The target was peptidase S1 from Alphaproteobacteria.

Target sequence: MQFLTRMSAAIVLMAAMLGWTAQDVQAQSCPGTNNPTVFGSYSLNAGFVPDPYVRNLTAGGRVNLANCRPFVGRGYVVTRPDFRLFYNRNPHTGGTSPTGQLSFVLEARSNVDTVLLINAPDGSWHYNDDFPGIGTNSAITFFQPLTGQYDIWTGSYNRSSNNPATLYVTEYSLN

Starting minibinder: MSKAFEEVYEEAKELVDSMSKEDLRELLEVAKEVQKGKMATSKNDSPSFEEGVKILHKLSGDSNYLNMYIELIEKRIAE

Computed backbone of the complex, before any changes:
Amino acid sequence: MQFLTRMSAAIVLMAAMLGWTAQDVQAQSCPGTNNPTVFGSYSLNAGFVPDPYVRNLTAGGRVNLANCRPFVGRGYVVTRPDFRLFYNRNPHTGGTSPTGQLSFVLEARSNVDTVLLINAPDGSWHYNDDFPGIGTNSAITFFQPLTGQYDIWTGSYNRSSNNPATLYVTEYSLN
Amino acid sequence: MSKAFEEVYEEAKELVDSMSKEDLRELLEVAKEVQKGKMATSKNDSPSFEEGVKILHKLSGDSNYLNMYIELIEKRIAE
């Protein structure tokens, strides 16, 4: 029986592919708020001008969110926050939000499907990929935004890195 | 705020009682990452494990409640 003694080349190739994927997973950690940001930080008081606040950055990364808990959705980010916003809802200057809301919008400059991940001041995770849409925009709205630190990851739905993108922060409704 | 943590902790006691020891051991392993405000690195997607990780993160804002929860998990594993 000569059939059983022939190991297929596919079995060997599958072992090599598994070795590659295991190495990639081992090299990555999940998002964390104690890390420095990639694109810096900024402070905004309620009523800020100009509105929207605009930040150029990149979307994507090699961290697969499916391997992170709690599961928020699918997508790829870097470990470090891309940006950090300090928001003051009740500034001493007396500024007030026109709507009482705070929204984050991510727009890619290419045909990359974006995802947006935010850790809010209370430690809660917020995610949007605008799924099942094909759009390049992702958005998260806080209807009762807390004063404090917002850590922001700008990602891609499919594995991709360094995609030019723009983050918009606004107190006007997205309607 | 201690009221919000107390409510989360009471819900956590019920969850721990319902979880498998295998899931509780994994939850204990990821607790260090969650204590630092990190998402846990895990492929375990069981509903009770997911909720356990969410509770760890919510309680990480108060070291006393977080430590009490971790001790509860350890106690249950040892039973």

All structures and binding outcomes here were predicted by computation, and none was measured.

## Candidate 1: Ala40Thr

The binder's Ala40Thr variant was predicted to bind more weakly than its parent, the starting design. Binder Ala40 sat in a loop, hydrogen-bonded backbone to backbone with target Arg69. The variant could not be placed reliably, perhaps because branched threonine disturbed that pairing.

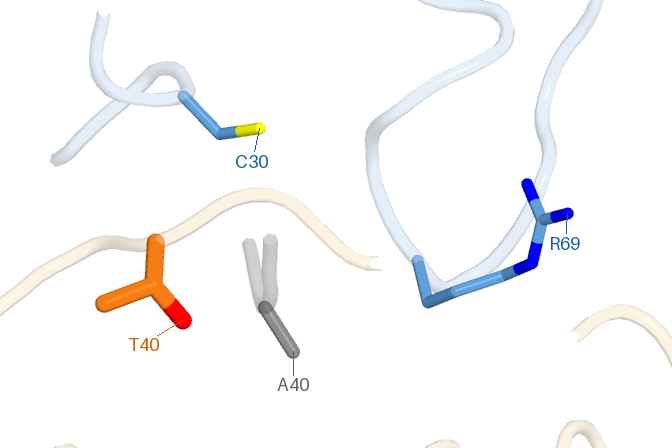
Ala40Thr overlaid on the parent's pose, with the old side chain gray, the new one orange, and target Cys30 and Arg69 blue. In every panel, a dashed line is a polar contact in that particular model; only those that persist from model to model count as bonds in the text.

## Candidate 2: Ala40Ser/Glu50Lys

Ala40Ser/Glu50Lys worsened the binder's predicted binding. Besides altering the same loop position, it reversed the charge of binder Glu50 in helix 3, which had formed a salt bridge with target Arg69. No dependable pose emerged, and serine's own effect remained unknown.

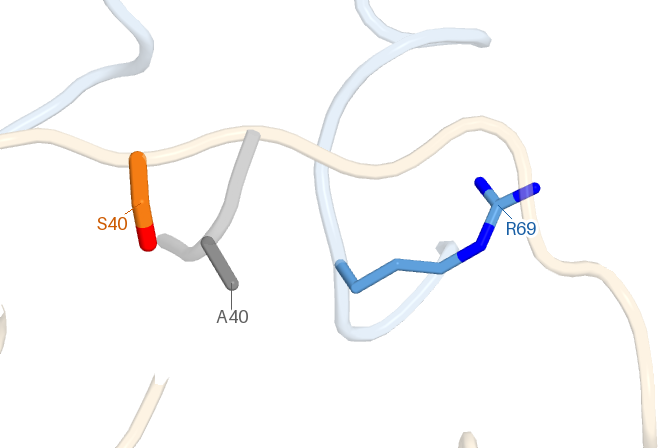
Ala40Ser overlaid on the parent's pose, beside target Arg69.

## Candidate 3: Lys36Gln/Glu50Asp

Following Lys36Gln/Glu50Asp, the target was expected to be bound less well than by the parent. Binder Lys36, in helix 2, had only grazed target Thr33. Aspartate kept the charge facing target Arg69 but shortened its reach. The variant's placement was uncertain, and neither mutation could be blamed alone.

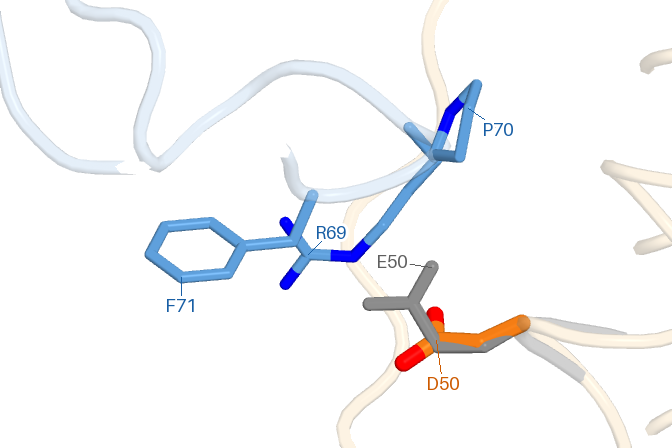
Glu50Asp overlaid on the parent's pose, near target Arg69, Pro70 and Phe71.

## Candidate 4: Met39Asp

Computed affinity after Met39Asp stood below the parent's. Met39, in the binder's loop, had paired backbones with target Pro31 and nestled among target Pro31, Cys68, Arg69, Val72, Leu117 and Trp125. The variant had no convincing pose, probably because a short, charged side chain suited this largely nonpolar pocket poorly.

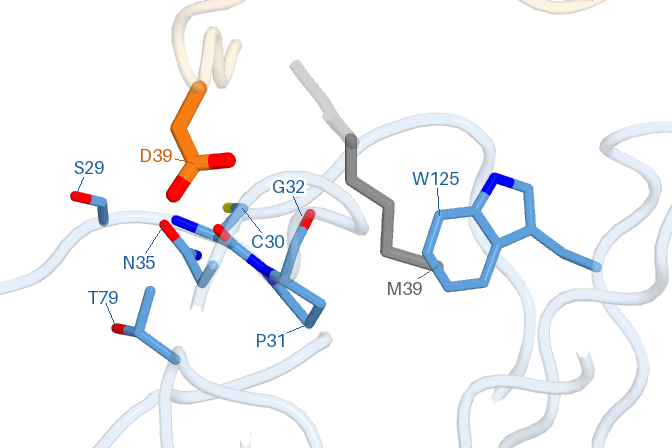
Met39Asp overlaid on the parent's pose, with target residues including Pro31 and Trp125.

## Candidate 5: Asn44Ser

Asn44Ser, placed in the parent, shifted predicted binding unfavorably. Binder Asn44 had hydrogen-bonded to target Arg69 through its backbone, and the variant found no settled position. Serine could in principle make the same bond, so that contact did not explain the loss.

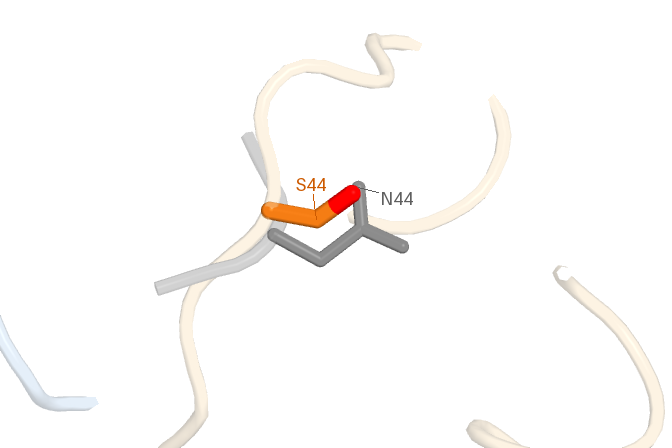
Asn44Ser overlaid on the parent's pose, with no target residue close enough to draw.

## Candidate 6: Glu50Lys

The modelled verdict on Glu50Lys alone was an impaired binder. A positive side chain replaced the salt-bridge partner of target Arg69, and no reliable complex resulted. Repulsion between like charges was a plausible cause. The starting design remained the parent.

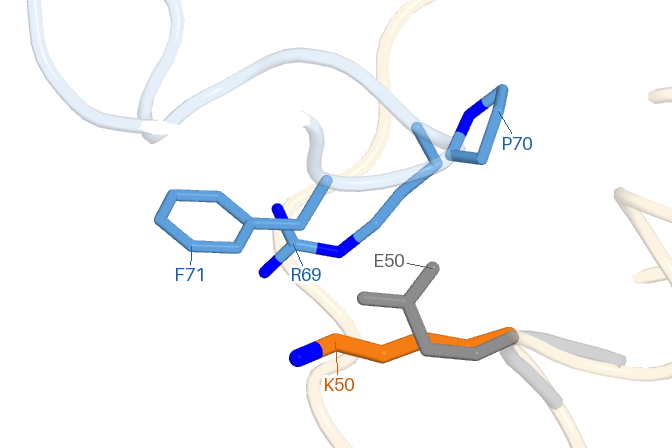
Glu50Lys overlaid on the parent's pose, near target Arg69, Pro70 and Phe71.

## Candidate 7: Glu50Val

The Glu50Val variant was predicted to bind far more tightly than the parent. Valine gave up the salt bridge and made no persistent target contact. However, target Arg69 gained a salt bridge with Asp45 and a hydrogen bond to the backbone of Ser42, both in the binder's loop.

A neutral residue may have freed the arginine to engage the loop, whereas an acid could compete for it and lysine could repel it. This candidate became the parent.

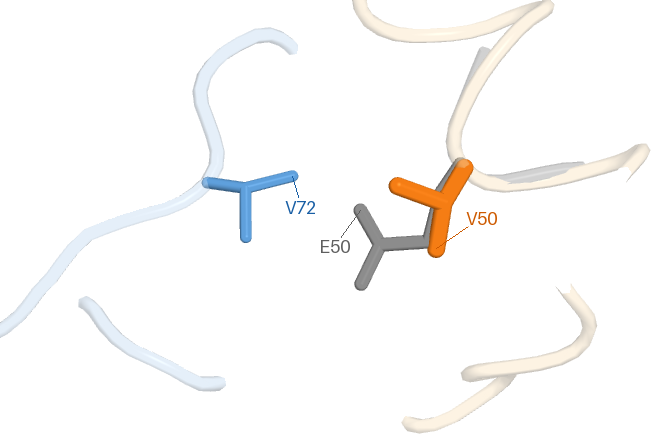
Glu50Val near target Val72, with the old binder overlaid on the new pose.

## Candidate 8: Asn44Gln

Asn44Gln made predicted binding far worse. Glutamine lengthened the side chain while keeping its amide, but the pose was too uncertain to confirm the backbone bond to target Arg69. Since serine had also lost ground, asparagine may have supported the loop's shape.

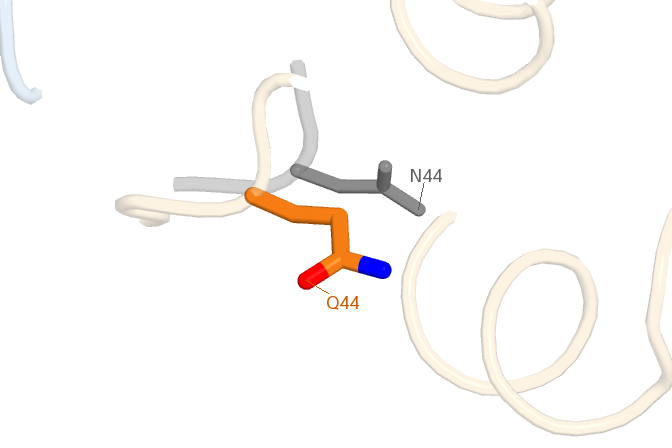
Asn44Gln, with no target residue near enough to show.

## Candidate 9: His57Gln

Following His57Gln, the target was expected to be bound better than by the parent. At this helix 3 position, both residues rested against target Pro70 and hydrogen-bonded to the backbone of target Trp125. Elsewhere, binder Val50 and Lys54 gained packing against target Val72, while binder Ser42 lost its bond to target Arg69.

Flexible glutamine perhaps kept its hydrogen bond while letting the helix settle more snugly. The mutation was carried forward with Glu50Val.

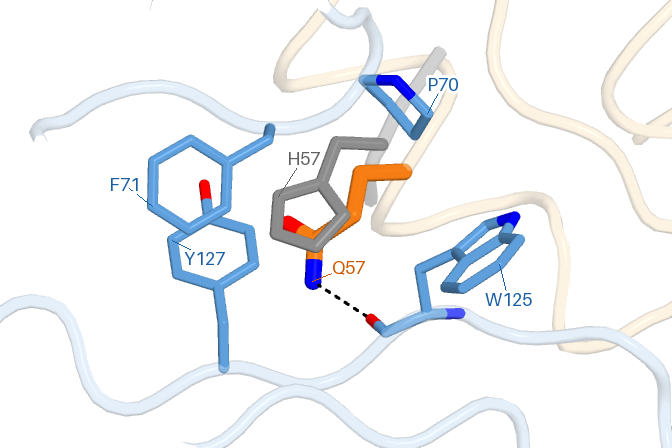
His57Gln with target Pro70, Phe71, Trp125 and Tyr127.

## Candidate 10: Glu33Ala

Predicted affinity after Glu33Ala fell far below the parent's. Neither residue at this helix 2 position made lasting contact with the target. Yet binder Met39 lost its packing against target Pro70, and binder Val50 and Lys54 lost theirs against target Val72, although binder Ser42 regained its bond to target Arg69. This suggested an indirect change in how the binder sat.

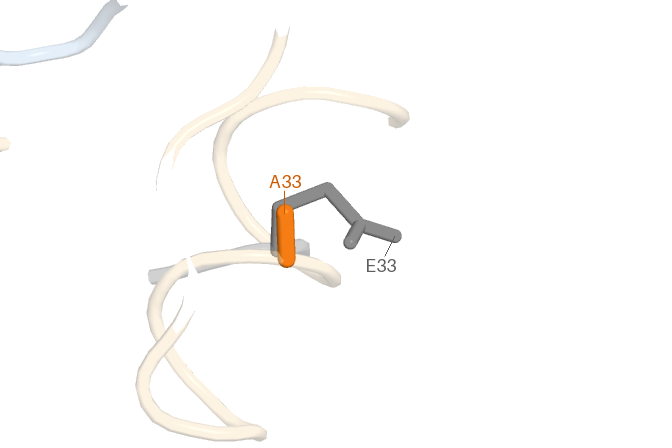
Glu33Ala, with no target residue within drawing distance.

## Candidate 11: Met39Tyr

Placing Met39Tyr in the parent shifted computed binding sharply for the worse. Methionine had fitted among target Pro31, Cys68, Arg69, Pro70, Phe71, Leu117 and Trp125, whereas the variant had no trustworthy placement. Together with the aspartate result, this suggested a pocket suited to a flexible, nonpolar chain, with little tolerance for charge or a bulky ring.

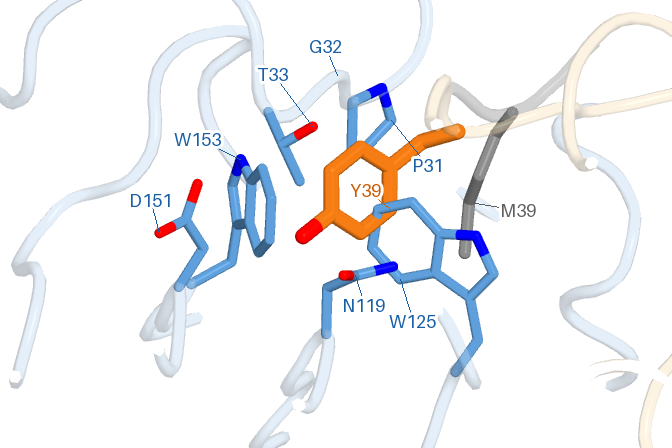
Met39Tyr overlaid on the parent's pose, with target residues including Pro31, Trp125 and Trp153.

## Candidate 12: Met39Tyr/Ser60Lys

The predicted verdict on Met39Tyr/Ser60Lys was a severely impaired binder. Binder Ser60, in helix 3, had lightly brushed target Asp122, Gly123, Ser124 and Trp125. Lysine might have paired with that aspartate, but it did not rescue the tyrosine variant, and the pose stayed unresolved.

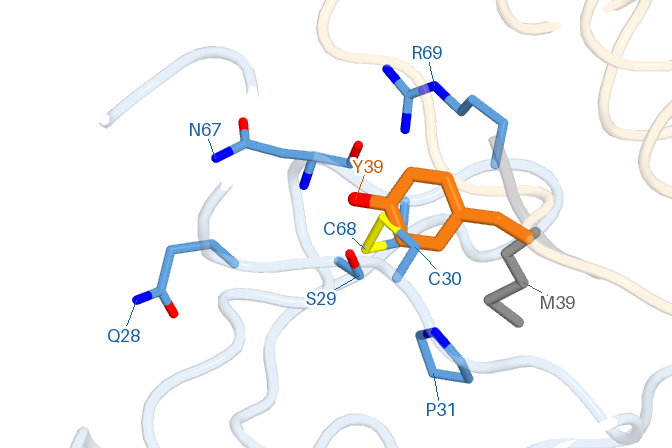
Met39Tyr overlaid on the parent's pose, with target residues including Pro31, Cys68 and Arg69.

## Candidate 13: Lys36Thr/Lys38Leu

The Lys36Thr/Lys38Leu variant was modelled as binding far more weakly than the parent. Binder position 36 skimmed target Thr33 before and after. In the binder's loop, Leu38 lay against target Gly32, where lysine had made glancing contact with target Pro31, Gly32, Asn34 and Trp125. These small changes did not explain so large a loss, and neither mutation was tested alone.

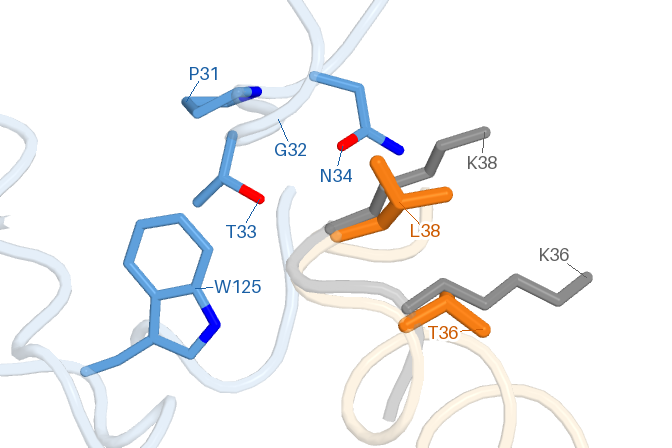
Lys36Thr/Lys38Leu with target Pro31, Gly32, Thr33, Asn34 and Trp125.

## Candidate 14: Asp45Arg/Val53Met

Asp45Arg/Val53Met left predicted binding much worse. Binder Asp45 had formed the salt bridge with target Arg69, and binder Val53, in helix 3, had pressed against target Arg69 and Pro70. The variant could not be positioned with confidence. Charge repulsion, crowding by the longer methionine, or both could have been responsible.

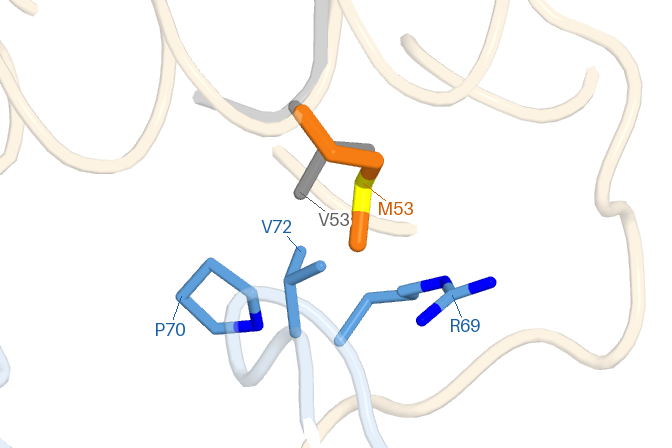
Val53Met overlaid on the parent's pose, near target Arg69, Pro70 and Val72.

## Candidate 15: Glu33Ala/Thr41Val

Following Glu33Ala/Thr41Val, the target was predicted to be bound better than by the parent. Binder position 33 still had no stable target contact. In the binder's loop, Thr41 had only just reached target Cys30 and Asn67, whereas Val41 packed against target Gln28 and Cys30.

Glu33Ala alone had done badly in the same parent, so the gain pointed to Thr41Val. Exchanging a hydroxyl for a methyl group probably improved nonpolar packing. Both mutations were kept, although Thr41Val was never tested alone.

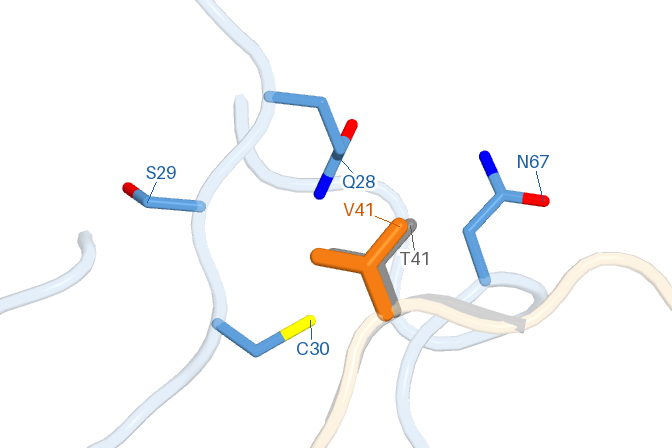
Thr41Val with target Gln28, Ser29, Cys30 and Asn67.

## Final design

The best design carried Glu33Ala/Thr41Val/Glu50Val/His57Gln. It was predicted to bind far better than the starting design, with a confidently modelled interface.

Final sequence: MSKAFEEVYEEAKELVDSMSKEDLRELLEVAKAVQKGKMAVSKNDSPSFVEGVKILQKLSGDSNYLNMYIELIEKRIAE

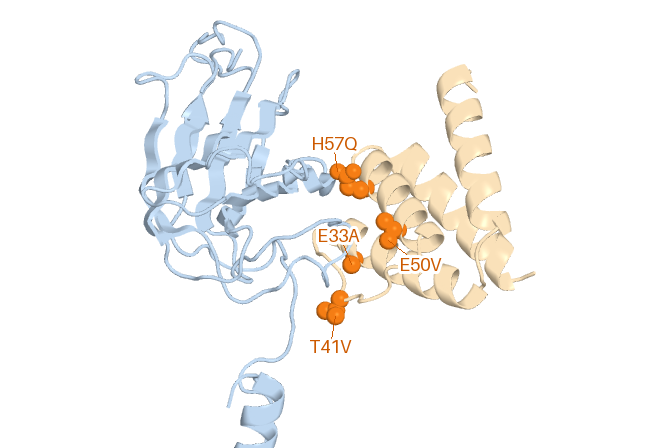
The final complex, with the target pale blue, the binder pale orange and the mutated side chains as orange spheres.

## What the predictions favored

The predictions favored a binder loop that paired its backbone with the target's, joining binder Gly37, Met39, Ala40 and Ser42 to target Thr33, Pro31, Arg69 and Asn67, respectively. That loop did best with flexible, nonpolar methionine at 39, small alanine at 40, nonpolar valine at 41 and asparagine at 44, while its acidic Asp45 met target Arg69.

On binder helix 3, the preferred residues were neutral valine at 50, beside target Val72, and glutamine at 57, bonded to the backbone of target Trp125. Binder Val30, Val34 and Val53 supplied nonpolar packing around target Pro70.

The predictions argued against aspartate or tyrosine at binder position 39, threonine at 40, serine or glutamine at 44, a charge at 50, and Glu33Ala alone. Lys36Thr/Lys38Leu and Asp45Arg/Val53Met were disfavored as pairs.